Engineer: What is the target, and where does the binder sit on it?

Analyst: It is a Knr4/Smi1-like domain-containing protein from Heterotrichida, possibly just one domain of it. The binder, a nanobody, sits mainly on two short strands near the C-terminus and the loop joining them.

Engineer: Here is the target sequence: MEGNKKFVVDQGGSARGANISPEEVNQAVKDIVNWQKTGIPGFVPTQGLNEVPENMHRIVGLMLKQHNGGINLQETFITLSLNQIRESAELCRVSIHWNASYIPFARNAEGEYFIVNTENGEVIQWNLDSGVVDQLCKSLELYLETFRNNLLCRKLQYLGPDCGLIESV

And here is the starting nanobody: QVQLQESGGGLVQAGGSLRLSCVASGRFTDDDTNVWFRQAPGKERKFVAAIIDEKIYMAESVKGRFTISRDNAKNTVHLQMNSLKPEDTAVYYCHSYDPYVDESYWGKGTQVTVSS

Structure prediction before any mutation:
Amino acid sequence: MEGNKKFVVDQGGSARGANISPEEVNQAVKDIVNWQKTGIPGFVPTQGLNEVPENMHRIVGLMLKQHNGGINLQETFITLSLNQIRESAELCRVSIHWNASYIPFARNAEGEYFIVNTENGEVIQWNLDSGVVDQLCKSLELYLETFRNNLLCRKLQYLGPDCGLIESV
Amino acid sequence: QVQLQESGGGLVQAGGSLRLSCVASGRFTDDDTNVWFRQAPGKERKFVAAIIDEKIYMAESVKGRFTISRDNAKNTVHLQMNSLKPEDTAVYYCHSYDPYVDESYWGKGTQVTVSS
């Protein structure tokens, strides 16, 4: 089975997530974390988990095995530990907008979440009151690779704890 | 120790323009990241725009409508807001981040109200 089940093809020959292997995802996560060791004051990476639940989303599981939460993503979003994923799913379940296929994998202090939808692989921004706020990416693999590339090419910059990682224009 | 003071807020009709200013009355270094945030009633504070050195950062919701600039001679940062919408109604805060000491400074805020 190919890593991306989406049938939308970029006629420009772009491999927009269709060819991203687990090894490439693992390397993207390493690159993201290595960047933050020097790019974010006081950043200390967390330890990874030896095991993740069998039914965990594959890429979320890869992230947790490398680091159990604590990775800075765009803006002020930070990846959740396994315990935080469980707690967030329980909290979010009370919302009428919640779907059993959602796995929350990052959050910010304002109560926004990044969700991967296990039914279609899409990454969305979501909150309890409004539900889906934004469609971020067709897959978590592509999200991570794109975020890593934007960090390395300096399109993203850390603007302090209140802004987080913001894209330059 | 930096003290920040905003000015230029007010009431404006949708489609109109306002120009906000933020003056640093304490020390202001070129390494500081100068940021505008906004907070709508009952909502959380959100990033609007930032400038560091010559690089500009803009929230997607304001790209093409807002412009941020800095006058180093006057220790002043400006936010030019054009094509204003009722959704832009908020208190706008000037913010400075010093990455060397990992410290943040906030102004008191200025109200912008956009009537439909």

How should I read the results?

Analyst: Every structure, and every gain, loss or tie, is a computed estimate rather than a measurement. Numbering runs sequentially along each chain and follows no antibody scheme. Each mutant is compared with the parent, meaning the best design so far.

Engineer: What does D102F do in the binder's CDR3?

Analyst: It underperforms in silico by a wide margin. D102 rests against the target's P41, but with phenylalanine the complex cannot be modelled reliably. A bulky ring may not fit where the small acid does, though there are no dependable new contacts to confirm that.

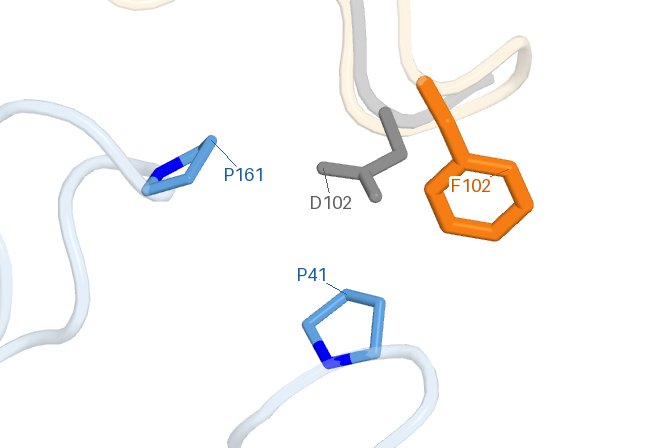
D102F is shown near the target's P41 and P161, with the old side chain gray, the new one orange and target residues blue. Dashes in these pictures mark polar contacts in a single prediction; the description keeps to bonds found in a majority of the models.

Engineer: And M58A, in CDR2?

Analyst: It ties with the parent in silico. Methionine lies against the target's V169, which alanine only grazes. That hydrophobic contact seems to contribute little, and the parent stays.

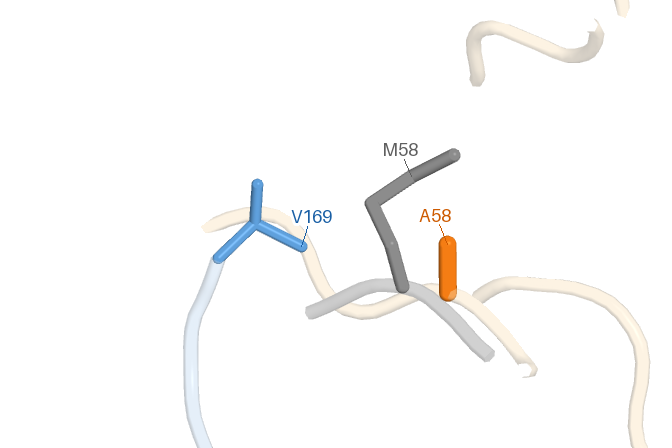
M58A is shown beside the target's V169.

Engineer: How does Y57F, next door, fare?

Analyst: It strongly outperforms the parent in silico and is carried forward. Both rings nestle against the target's Q157, L159, I166, E167 and S168, while the binder's K55 gains a hydrogen bond to Q157. Only a hydroxyl is removed, so I infer that this partly hydrophobic patch prefers a plain ring, perhaps leaving Q157 free for K55.

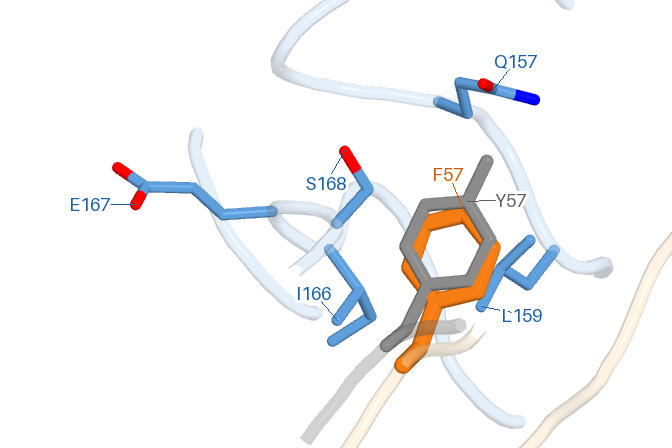
Y57F is shown with the target's Q157, L159, I166, E167 and S168.

Engineer: What about I52V, also in CDR2?

Analyst: This mutant outperforms in silico and becomes the parent. Isoleucine brushes the target's Q157, whereas the shorter valine brushes L159. Elsewhere, the binder's framework R38 gains a salt bridge with the target's E2. The smaller side chain may let the nanobody settle differently, but such light contacts leave the cause unclear.

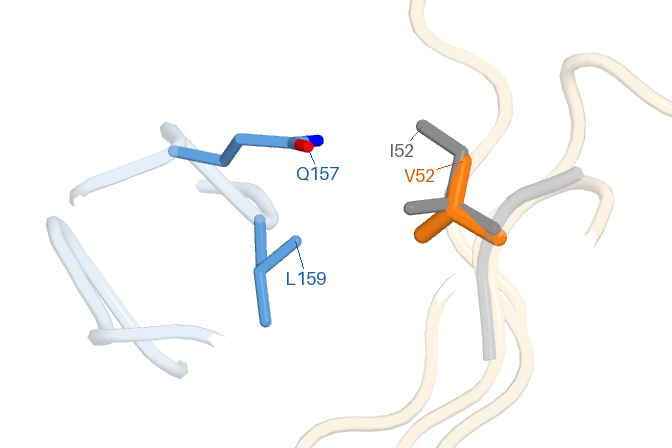
I52V is shown with the target's Q157 and L159.

Engineer: Does I56L, in the same loop, change anything?

Analyst: It comes out level in silico, so I56 stays. Leucine loses isoleucine's packing against the target's V169 but keeps the backbone-to-backbone hydrogen bond with it. That bond needs no particular side chain, which may explain the tolerance.

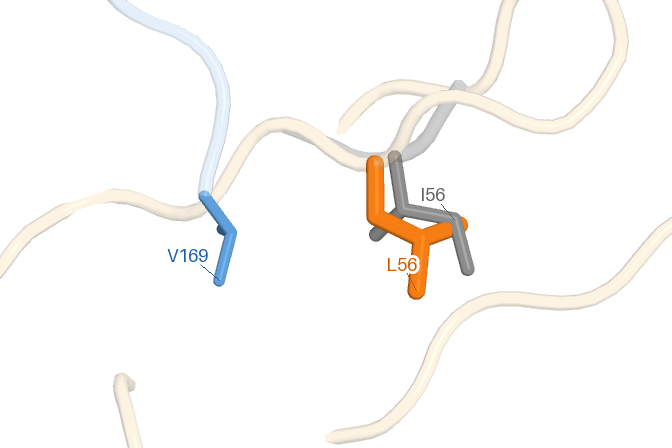
I56L is shown next to the target's V169.

Engineer: What happens with P99Q in CDR3?

Analyst: The result is neutral in silico, and proline is retained. Either residue only skims the target's P41. The salt bridge from the binder's R38 to E2 disappears without evident cost, which cautions against crediting it for the gain with I52V.

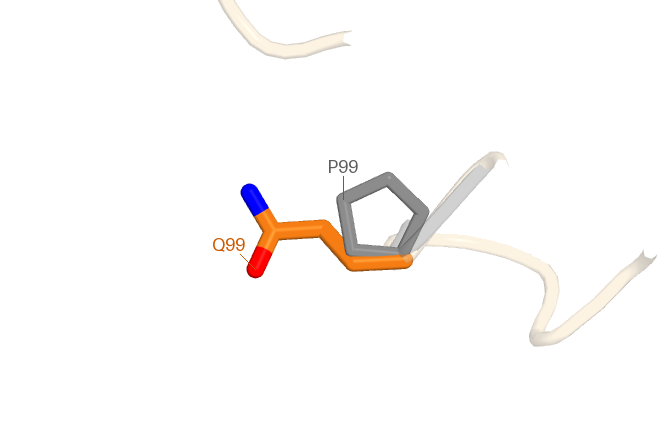
P99Q is shown with no target residue close enough to be drawn.

Engineer: Suppose tyrosine returns, with F57Y?

Analyst: The mutant underperforms heavily in silico. Tyrosine keeps the same neighbors and adds a hydrogen bond to the target's Q157, but the binder's K55 stops packing against that glutamine. Burying a hydroxyl means stripping away its water, and the new bond may not repay that cost or the disturbance to K55.

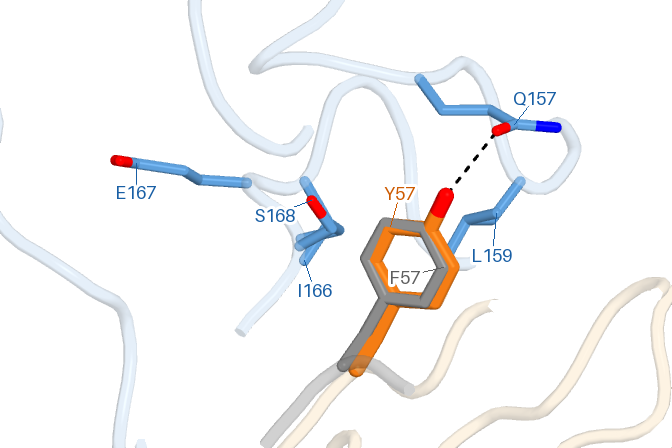
F57Y is shown among the target's Q157, L159, I166, E167 and S168.

Engineer: And K55I, in CDR2?

Analyst: It underperforms the parent in silico. Lysine lies along the target's Q157 and hydrogen-bonds to it, while isoleucine makes only glancing contact with Q157 and S168. A purely hydrophobic side chain plausibly suits these polar neighbors poorly.

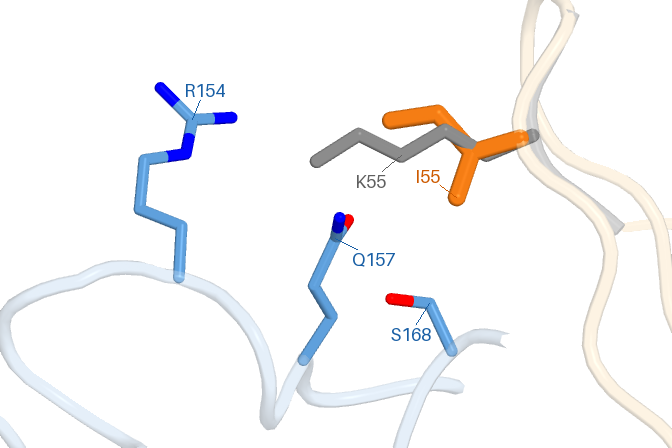
K55I is shown with the target's R154, Q157 and S168.

Engineer: What does Y97N do in CDR3?

Analyst: In silico, it underperforms by a large margin. Tyrosine spreads across the target's Y158, L159, G160 and P161, whereas asparagine offers just a hydrogen bond to the L159 backbone. The binder also loses R38's bridge to E2 and D102's contact with P41. A small amide apparently cannot replace a broad ring lying over this loop.

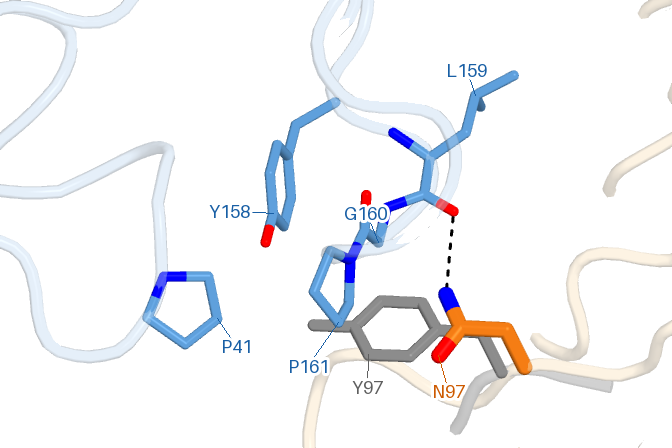
Y97N is shown with the target's P41 and Y158 through P161.

Engineer: How about F57L?

Analyst: It sharply underperforms in silico. Leucine reaches the same target residues as phenylalanine, so the contacts alone explain little, although the binder's E44 now sits near the target's like-charged E110. Repulsion may contribute, and a flat ring probably fills the patch better than a branched chain.

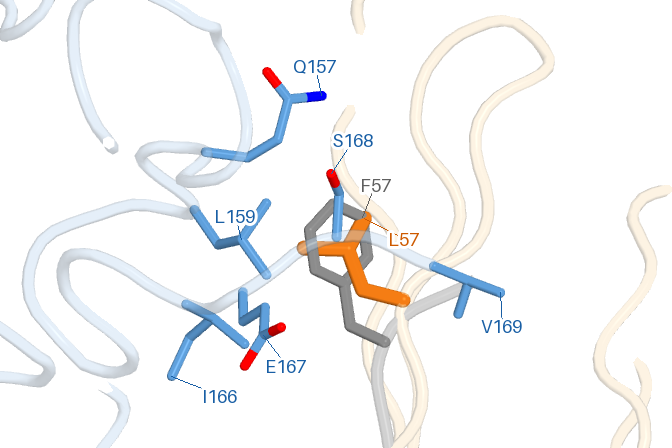
F57L is shown with the target's Q157, L159 and I166 through V169.

Engineer: What is the result for Y97I?

Analyst: It underperforms severely in silico. Tyrosine's coverage of the target's Y158 through P161 gives way to a complex too uncertain to interpret. Hydrophobic character alone appears insufficient here.

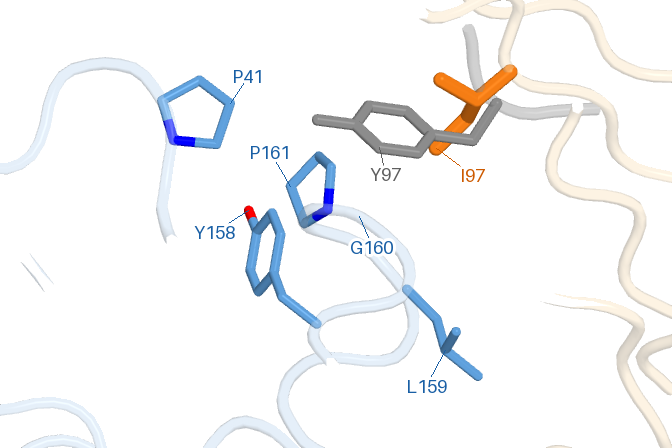
Y97I is shown laid onto the parent's pose, with the target's P41 and Y158 through P161.

Engineer: And Y97F?

Analyst: This one also greatly underperforms in silico. Phenylalanine still meets the target's G160 and P161 but loses Y158 and L159, and the binder's R38 and D102 again lose their partners. Dropping the hydroxyl helps at binder position 57 and hurts here. It may help seat the ring, though no hydrogen bond is evident to account for that.

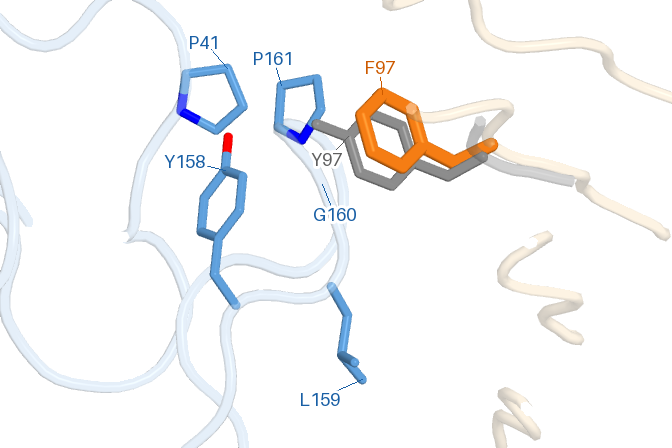
Y97F is shown with the target's P41 and Y158 through P161.

Engineer: What about the pair A59D/Y97N?

Analyst: Together they underperform the parent markedly in silico. Position 59, in CDR2, has no stable target contact as alanine or aspartate. N97 again trades the ring's packing for a bond to the target's L159 backbone, and the binder's R38, K55 and D102 lose contacts with E2, Q157 and P41, respectively. Y97N alone already causes a large loss, and A59D brings no rescue.

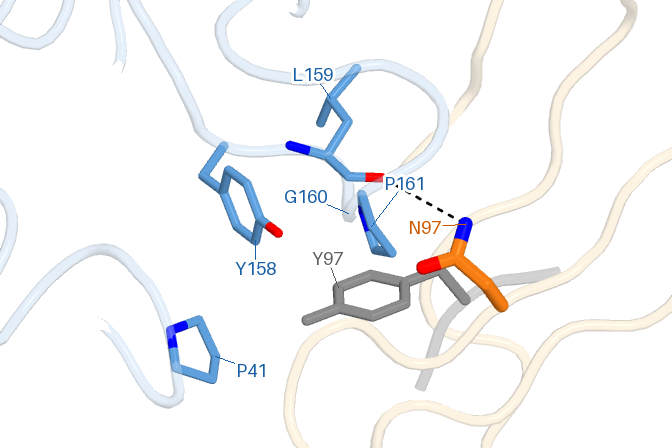
The Y97N replacement of the pair is shown with the target's P41 and Y158 through P161.

Engineer: How does T33V/K55R fare, spanning CDR1 and CDR2?

Analyst: It outperforms in silico, and both replacements enter the parent. Valine meets the target's L159 as threonine does, with a methyl in place of the hydroxyl, a reasonable match for leucine. Arginine gives up lysine's packing against Q157 but hydrogen-bonds to Q157, S168 and the R154 backbone. Since they arrive together, neither can be assigned the gain.

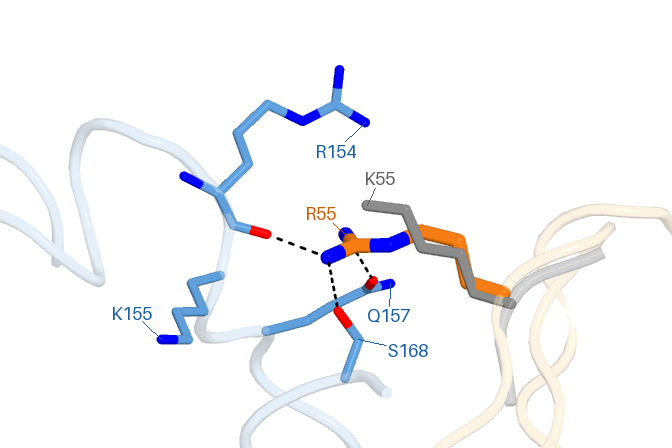
The K55R replacement of the pair is shown with the target's R154, K155, Q157 and S168.

Engineer: What does I56L do on this parent?

Analyst: Again it makes no appreciable difference in silico. This time leucine preserves both the backbone hydrogen bond and the packing with the target's V169. The two isomers look interchangeable, and isoleucine remains.

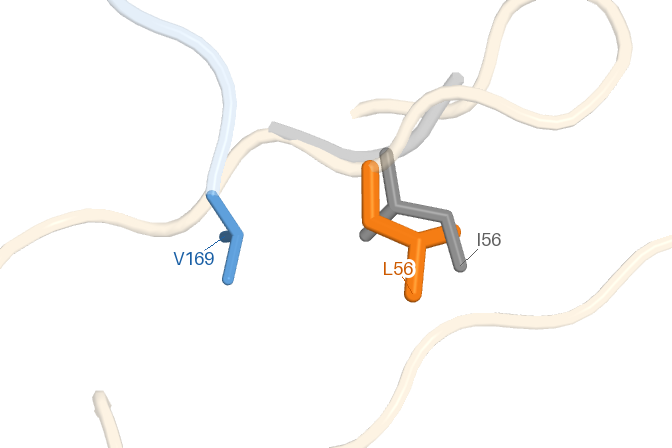
I56L is shown beside the target's V169.

Engineer: And R55T?

Analyst: It matches the parent in silico, so arginine stays. Threonine gives up the hydrogen bonds to the target's R154, Q157 and S168, keeping only faint contact with the latter two. Those bonds therefore seem dispensable. That hints that V33 matters in the earlier pair, though T33V is never tested alone. Threonine may be tolerated where isoleucine is not because it is polar, but their parents differ.

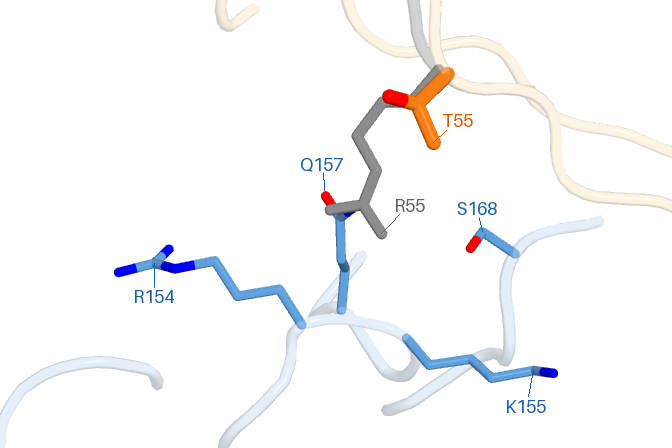
R55T is shown with the target's R154, K155, Q157 and S168.

Engineer: Which design is best overall?

Analyst: The one carrying T33V/I52V/K55R/Y57F, which far outperforms the starting nanobody in silico and has a confidently predicted interface.

Its sequence is: QVQLQESGGGLVQAGGSLRLSCVASGRFTDDDVNVWFRQAPGKERKFVAAIVDERIFMAESVKGRFTISRDNAKNTVHLQMNSLKPEDTAVYYCHSYDPYVDESYWGKGTQVTVSS

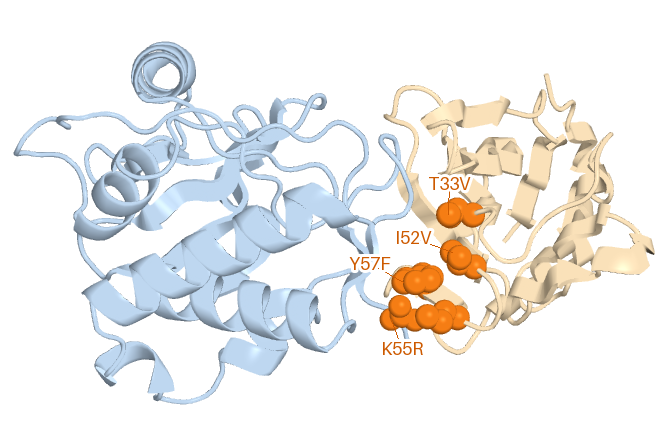
The final complex is shown with the target pale blue, the binder pale orange and the side chains that differ from the start as orange spheres.

Engineer: So what does this target want from a binder?

Analyst: The predictions favor two distinct aromatic residues: phenylalanine at binder position 57, against the target's Q157, L159 and I166 through S168, and tyrosine at 97, across Y158 through P161. They also favor valine at 52, valine at 33 at least as part of the tested pair, and a polar side chain at 55. Binder position 56 bonds to V169 through its backbone and accepts isoleucine or leucine, while 58 and 99 tolerate the replacements tried. The binder's V35, F37, F47 and W106 cover the patch formed by the target's D162, C163 and I166, but remain untested.

The predictions argue against tyrosine or leucine at 57, asparagine, isoleucine or phenylalanine at 97, isoleucine at 55, and phenylalanine in place of D102. Across these mutants, well-matched rings appear to matter more for predicted binding than added hydrogen bonds.